Engineer: The target is an ester cyclase from Actinomycetospora: MTIRDDIEKGTALYNKGDVDGFCSYYGPETVLTTPDGRFEGLQNIRPYVQSLYDAFPSGGVSVGRYRENGDLYFGEFTVQGVNTGPLAMPDGSQLPATHRSVEVAAVEVARAENGRIVEHRMVWDNMAFLSQLGLVPES

The starting nanobody, numbered sequentially along its chain, is: EVQLVESGGGLVQAGGSLGLSCSASGLTIRYYIMGWYRQAPGKQREFVARIISSDIINYADTVKGRFTISRDNAKNTVYLQMNSLKPEDTAVYYCSSGLLFGPAYWGQGTLVTVSS

The predicted pose of the binder on its target:
Amino acid sequence: MTIRDDIEKGTALYNKGDVDGFCSYYGPETVLTTPDGRFEGLQNIRPYVQSLYDAFPSGGVSVGRYRENGDLYFGEFTVQGVNTGPLAMPDGSQLPATHRSVEVAAVEVARAENGRIVEHRMVWDNMAFLSQLGLVPES
Amino acid sequence: EVQLVESGGGLVQAGGSLGLSCSASGLTIRYYIMGWYRQAPGKQREFVARIISSDIINYADTVKGRFTISRDNAKNTVYLQMNSLKPEDTAVYYCSSGLLFGPAYWGQGTLVTVSS
């Protein structure tokens, strides 16, 4: 079983709304780092991932090119969808759906230990993402 | 490490004005949702104001027209100008920061007391 296999299976589960299934590829103390923040441990990762799916309930993640060597994985993915659900705010409140389409290209690095992803870093243009949602002004 | 440090709290008479500042370090406020919240004794913390960008600003109904949030990206500082203060505005005021879908960071708070 490769890290790429786990990424593909996890992505498919996420796209179906199965957040627990997606998170099953992580260990209990995995660190997920994205432009939105650093999420240490499954108890912080799961609500974050759920909030993303709640905002974009079609999932819309497509994996692309990759390279894997040993315990390290580098890959490209895209997120494409329409914001039809609530947008989670840092204070625990929500913004209503914008009904805007997004398309975001991203890269990721994952490191595995003992058959689980223990570090996962994702990078995308978060200003472009927010701008597509209409949440960042031009100037 | 992210730190938010509020200042400017104090005692003021009803009808008066007070300006609060929040200095940020460990993040660039330009890219963050910045906000002010307050907590009166025995009550839950409540939203006061937030600034997402210069064009996207929200206020609680109880402060709209009296309070103004602004920011100075060059100084990495957010402000809350409070006018026409009422005793009901007495609270500890907290600065916050965060990103959409991300966690919030909070300051330690600054006390504002409005006497009648």

How does it sit?

Analyst: Its CDR3 residue F101 nestles among the target's D36, Y48, S51, L52, A55, L87 and F129, with a backbone hydrogen bond to A88. The binder's R50 forms a salt bridge with target D91, and framework Y37 hydrogen-bonds to that same aspartate. All structures and binding effects here are computed, not measured.

Engineer: What does L100→R do? This CDR3 leucine rests against the target's L87 and L130.

Analyst: Predicted binding is far weaker, with no reliable pose. A charge probably sits poorly between those leucines.

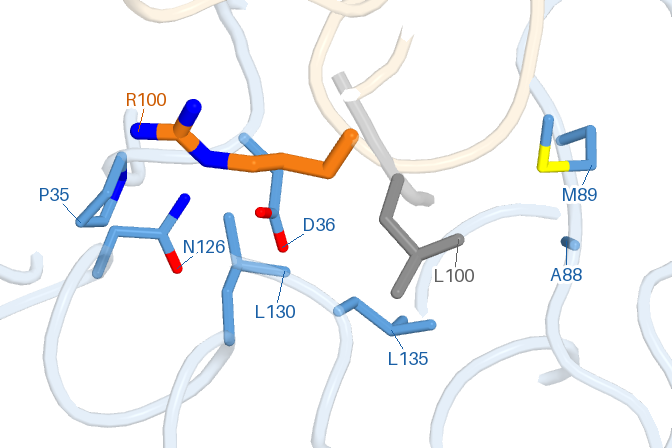
L100→R overlaid on the starting pose near target M89, L130 and L135, with old side chains gray, new ones orange and target residues blue. Throughout, dashed lines are the polar contacts of just the one model drawn; a bond that most other predictions lack is treated as absent in the text.

Engineer: And Y31→H + D55→N + L99→H + L100→K? Y31 contacts target M127, L99 meets D36, L100 lies against L87 and L130, and D55 has no steady partner.

Analyst: The set is predicted to be very damaging, and the placement becomes uncertain. Another charge at 100 is a plausible cause, though four mutations share the blame.

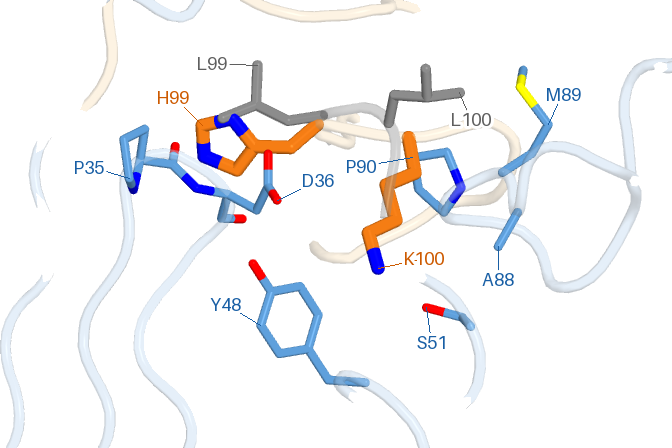
L100→K and L99→H overlaid on the starting pose near target D36, A88 and M89.

Engineer: What about just L99→R, replacing the leucine against target D36?

Analyst: It is predicted to be tolerated, with essentially no change, so the starting design stays. R99 only grazes the target's P35, P90 and N126, forming no salt bridge with D36.

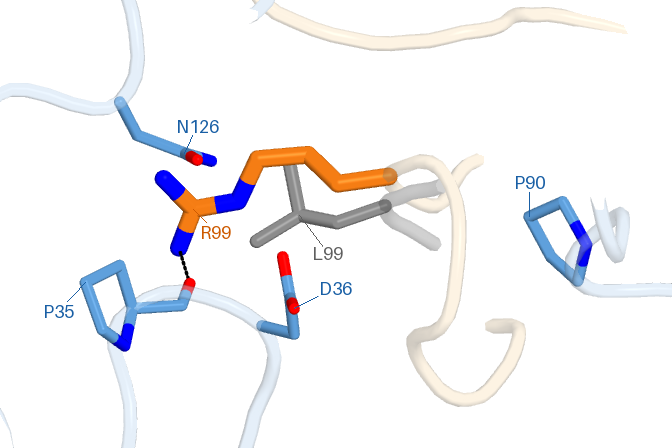
L99→R beside target P35, D36, P90 and N126.

Engineer: And L99→I, at that same contact with D36?

Analyst: Predicted affinity increases, making this the current lead. I99 merely brushes target P35, D36, P90 and N126, so contacts don't explain the gain. Its branching may help shape the loop.

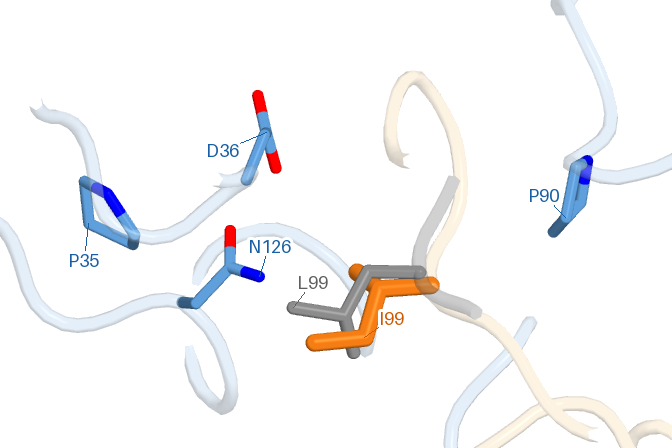
L99→I beside target P35, D36, P90 and N126.

Engineer: With I99 in place, how does S53→D + F101→Y fare? S53, in CDR2, skims target L135 and P137, while F101 fills the pocket around Y48, L52 and F129.

Analyst: The modelled interaction gets much weaker and has no dependable pose. The largely nonpolar pocket may reject a hydroxyl, or the aspartate may repel nearby target E138.

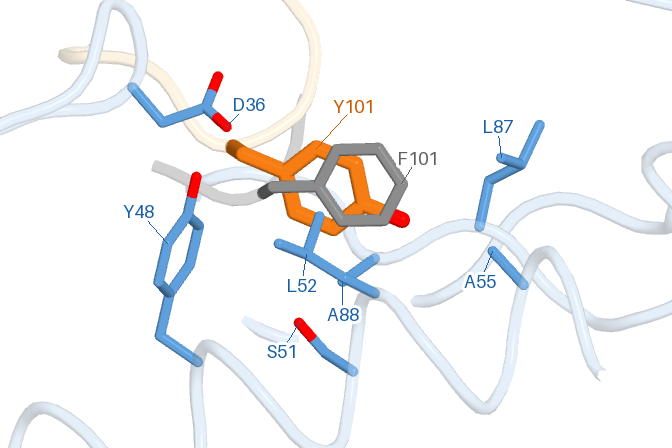
F101→Y among target Y48, S51, L52 and L87.

Engineer: What about G102→L? This CDR3 glycine lightly touches target D36 and P90.

Analyst: That is expected to hurt badly, leaving the complex poorly defined. The loop may lack room for a side chain, or need a backbone bend that glycine allows.

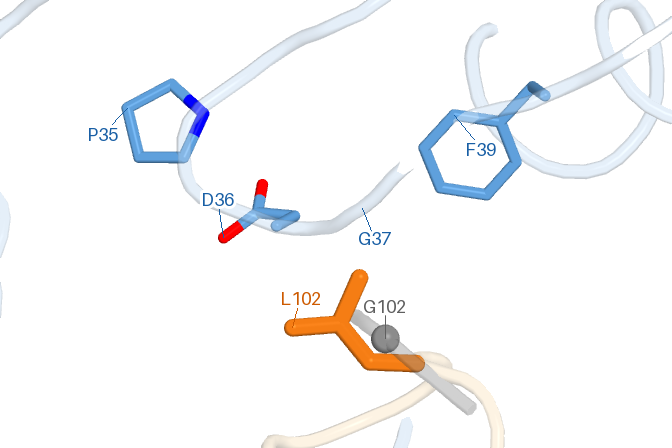
G102→L overlaid on the lead's pose near target D36, G37 and F39.

Engineer: Take R50→K + D55→N + L100→T + F101→L. R50 engages target M89, D91 and S93, D55 is free, L100 meets L87 and L130, and F101 occupies its pocket.

Analyst: Predicted affinity decreases sharply, and no clear pose emerges. Two hydrophobic side chains shrink while the salt-bridging residue changes, and any of these could be responsible.

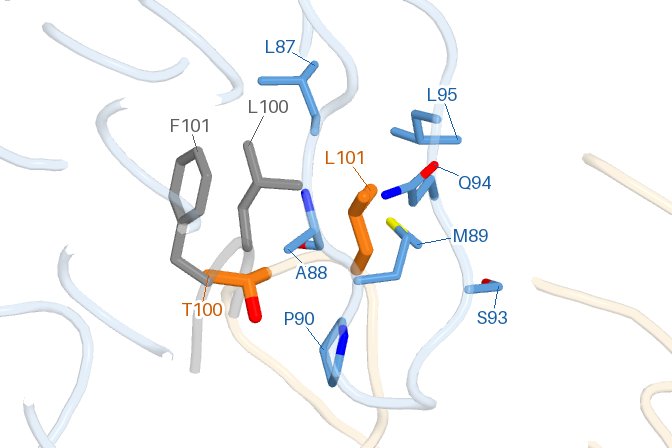
F101→L and L100→T overlaid on the lead's pose near target L87, A88 and M89.

Engineer: How about Y31→F + I56→F + G98→L + I99→W? Y31 rests on target M127. The others make glancing contacts: I56 with G134 and L135, G98 with P90, and I99 with P35, D36, P90 and N126.

Analyst: Predicted binding is much weaker, with no trustworthy placement. Three positions gain bulk, so crowding is a reasonable guess.

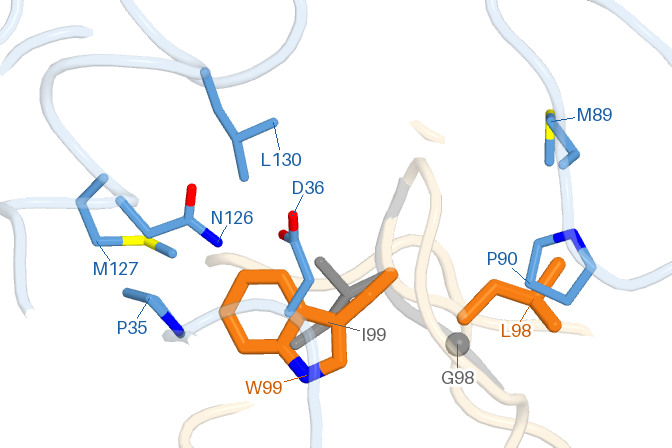
I99→W and G98→L near target P35, D36, P90 and N126.

Engineer: And I56→N + L100→F? I56 grazes target G134 and L135, and L100 sits against L87 and L130.

Analyst: The pair is predicted to be damaging. F100 reaches target L87, M89, L95 and L135, N56 just brushes L135, and binder R71 gains a salt bridge with E138. However, binder I52 loses its packing on L135. That loss or the polar N56 may outweigh the gains, but the mutations aren't separated.

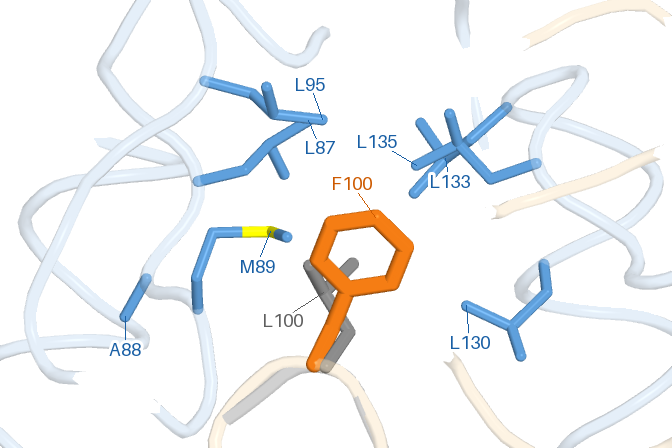
L100→F among target L87, M89, L95, L130 and L135.

Engineer: What does S53→K do, where the serine skims target L135 and P137?

Analyst: The modelled interaction gets weaker, even though K53 packs against target V136 and P137. Perhaps a charged, flexible chain suits that nonpolar surface poorly.

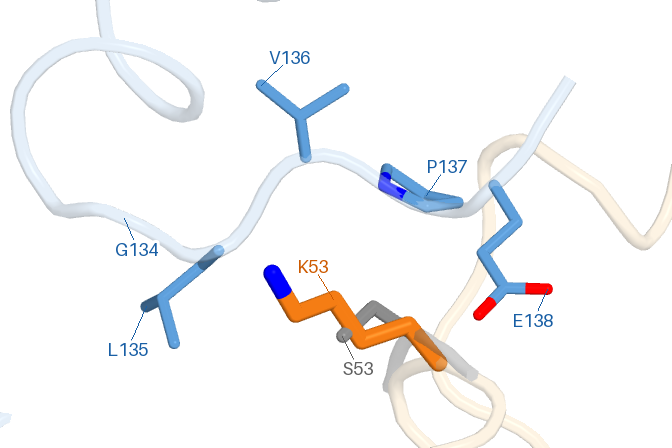
S53→K beside target L135, V136, P137 and E138.

Engineer: Consider G98→S + I99→V + F101→R + G102→Y. F101 holds the pocket, while the others lightly touch target P90, with I99 and G102 also near D36.

Analyst: Predicted affinity decreases steeply, and the pose is unresolved. Burying arginine is likely costly, and a large residue at 102 has already fared badly alone.

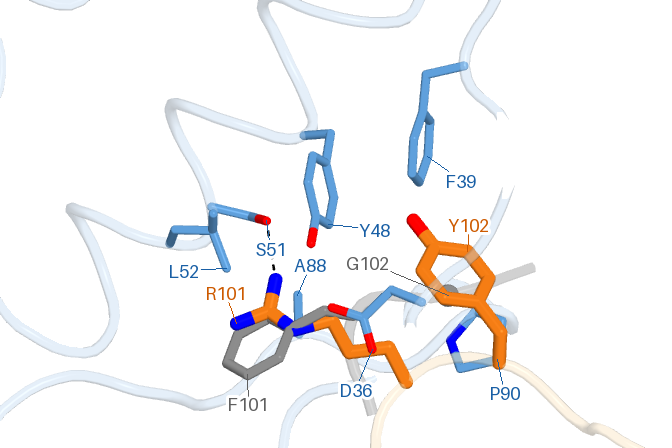
F101→R and G102→Y near target D36, F39, Y48 and L52.

Engineer: What of R30→S + R50→L + I56→V + G98→N? R50 engages target M89, D91 and S93, while R30 brushes P137, I56 brushes G134 and L135, and G98 brushes P90.

Analyst: Together they are expected to hurt greatly, and the binder finds no convincing position. Leucine cannot pair with D91, which is my main suspicion among the four.

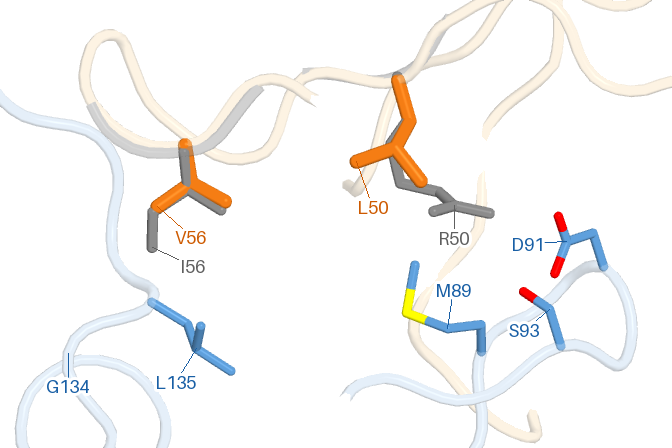
R50→L and I56→V overlaid on the lead's pose near target M89, D91, S93 and L135.

Engineer: And M34→T + I99→R? M34, in CDR1, has no steady target contact, and I99 grazes P35, D36, P90 and N126.

Analyst: Predicted binding is stronger, so this becomes the current lead. R99 keeps those light contacts, T34 stays off the interface, and binder P103 now packs against target F39. This variant differs from the earlier R99 one only at 34, suggesting that threonine helps indirectly, perhaps by repositioning the loops.

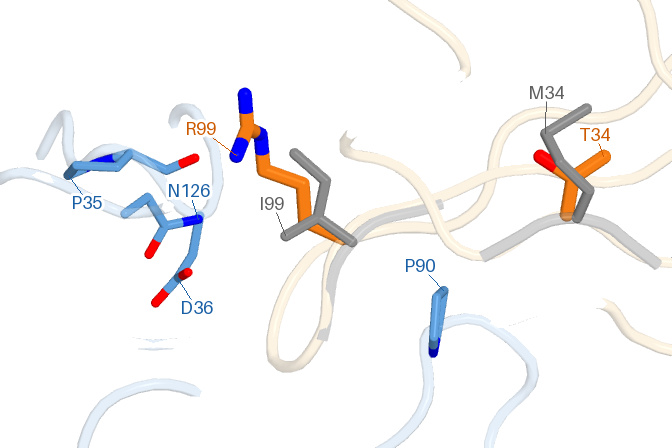
I99→R and M34→T, with target P35, D36, P90 and N126.

Engineer: Keeping T34 and R99, what about R50→F + F101→L + P103→R + A104→V? R50 meets target M89 and D91, F101 fills the pocket, P103 rests on F39 and A104 on P90.

Analyst: The modelled interaction gets far weaker, without a credible pose. Removing both the salt-bridging arginine and the pocket's aromatic ring probably costs too much, though no mutation is isolated.

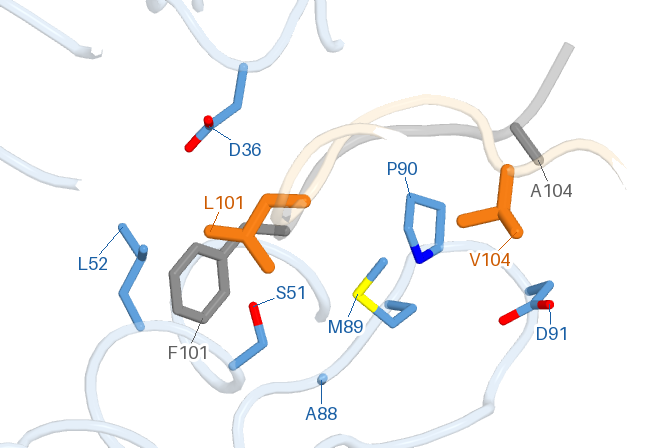
F101→L and A104→V near target L52, A88, M89 and P90.

Engineer: How does G102→S fare? The glycine now skims target D36, F39 and P90.

Analyst: It is predicted to be highly damaging. S102 hydrogen-bonds to the backbone of target D36, but binder P103 loses its contact with F39. Since leucine also fares badly here, the loop probably depends on glycine's flexibility or tiny size.

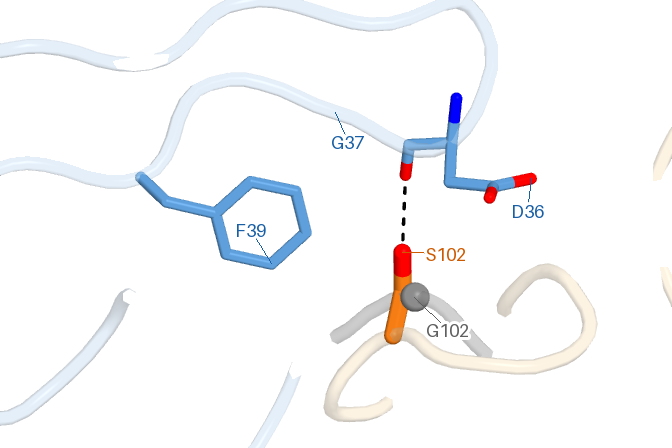
G102→S beside target D36, G37 and F39.

Engineer: And D55→Y + F101→R? D55 has no steady partner, while F101 sits among target Y48, L52, L87 and F129.

Analyst: Predicted affinity decreases drastically, and the docking is uncertain. A charge in that greasy pocket is the likelier cause, although Y55 may contribute.

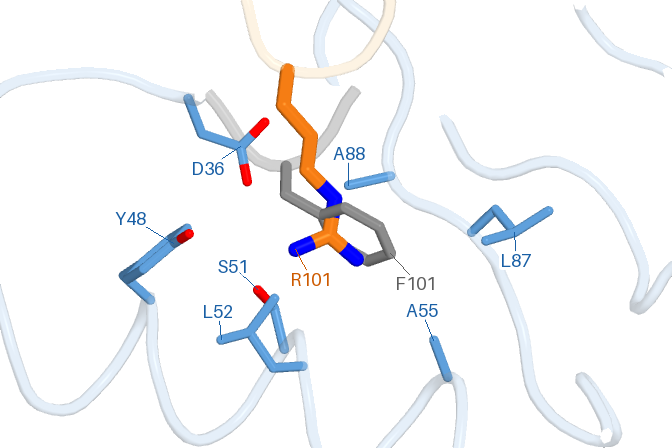
F101→R among target D36, Y48, L52 and L87.

Engineer: What about S53→P + S54→N + R99→Q + L100→F? S53 grazes target L135, V136 and P137, and S54 hydrogen-bonds to E138. R99 brushes P35, D36, P90 and N126, and L100 contacts L87 and L130.

Analyst: The combination is predicted to be advantageous and becomes the current lead. P53 packs against target V136, while N54 rests on L135 and hydrogen-bonds to the backbones of G134 and L135. Q99 stays peripheral, and F100 spans L87, M89, L95, L130 and L135. Fuller packing and backbone pairing plausibly help, but no single mutation earns the credit, especially as F100 also appears in a weaker variant.

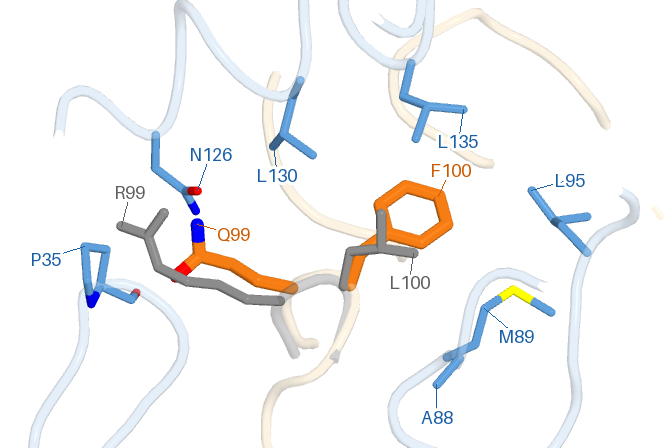
L100→F and R99→Q near target P35, M89, L95, L130 and L135.

Engineer: Which design is best overall?

Analyst: That last variant, carrying M34→T + S53→P + S54→N + L99→Q + L100→F relative to the start. Its predicted binding is far stronger, and its interface is confidently modelled: EVQLVESGGGLVQAGGSLGLSCSASGLTIRYYITGWYRQAPGKQREFVARIIPNDIINYADTVKGRFTISRDNAKNTVYLQMNSLKPEDTAVYYCSSGQFFGPAYWGQGTLVTVSS

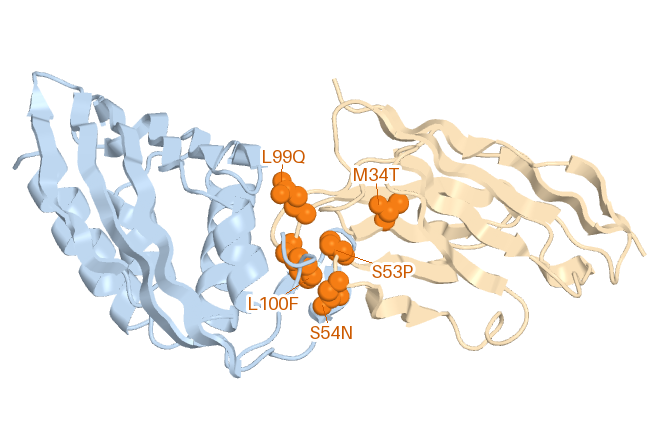
The whole final complex, with the target pale blue, the binder pale orange and side chains that differ from the start as orange spheres.

Engineer: So what does this target want from a binder?

Analyst: The predictions favor phenylalanine at binder position 101 for the pocket around target Y48, L52 and F129, a large hydrophobe at 100 against L87 and L130, and glycine at 102. They also favor keeping R50 and Y37 paired with target D91. That said, 50 and 101 only ever change alongside other positions, and Y37 is never varied.

Around this core, the best design uses P53 and N54 to engage the target's G134 to V136 loop, while T34 seems to act indirectly. Position 99 accepts varied side chains. The predictions argue against charge at 100 or 101, lysine at 53, any side chain at 102, and assuming that an extra contact means stronger binding.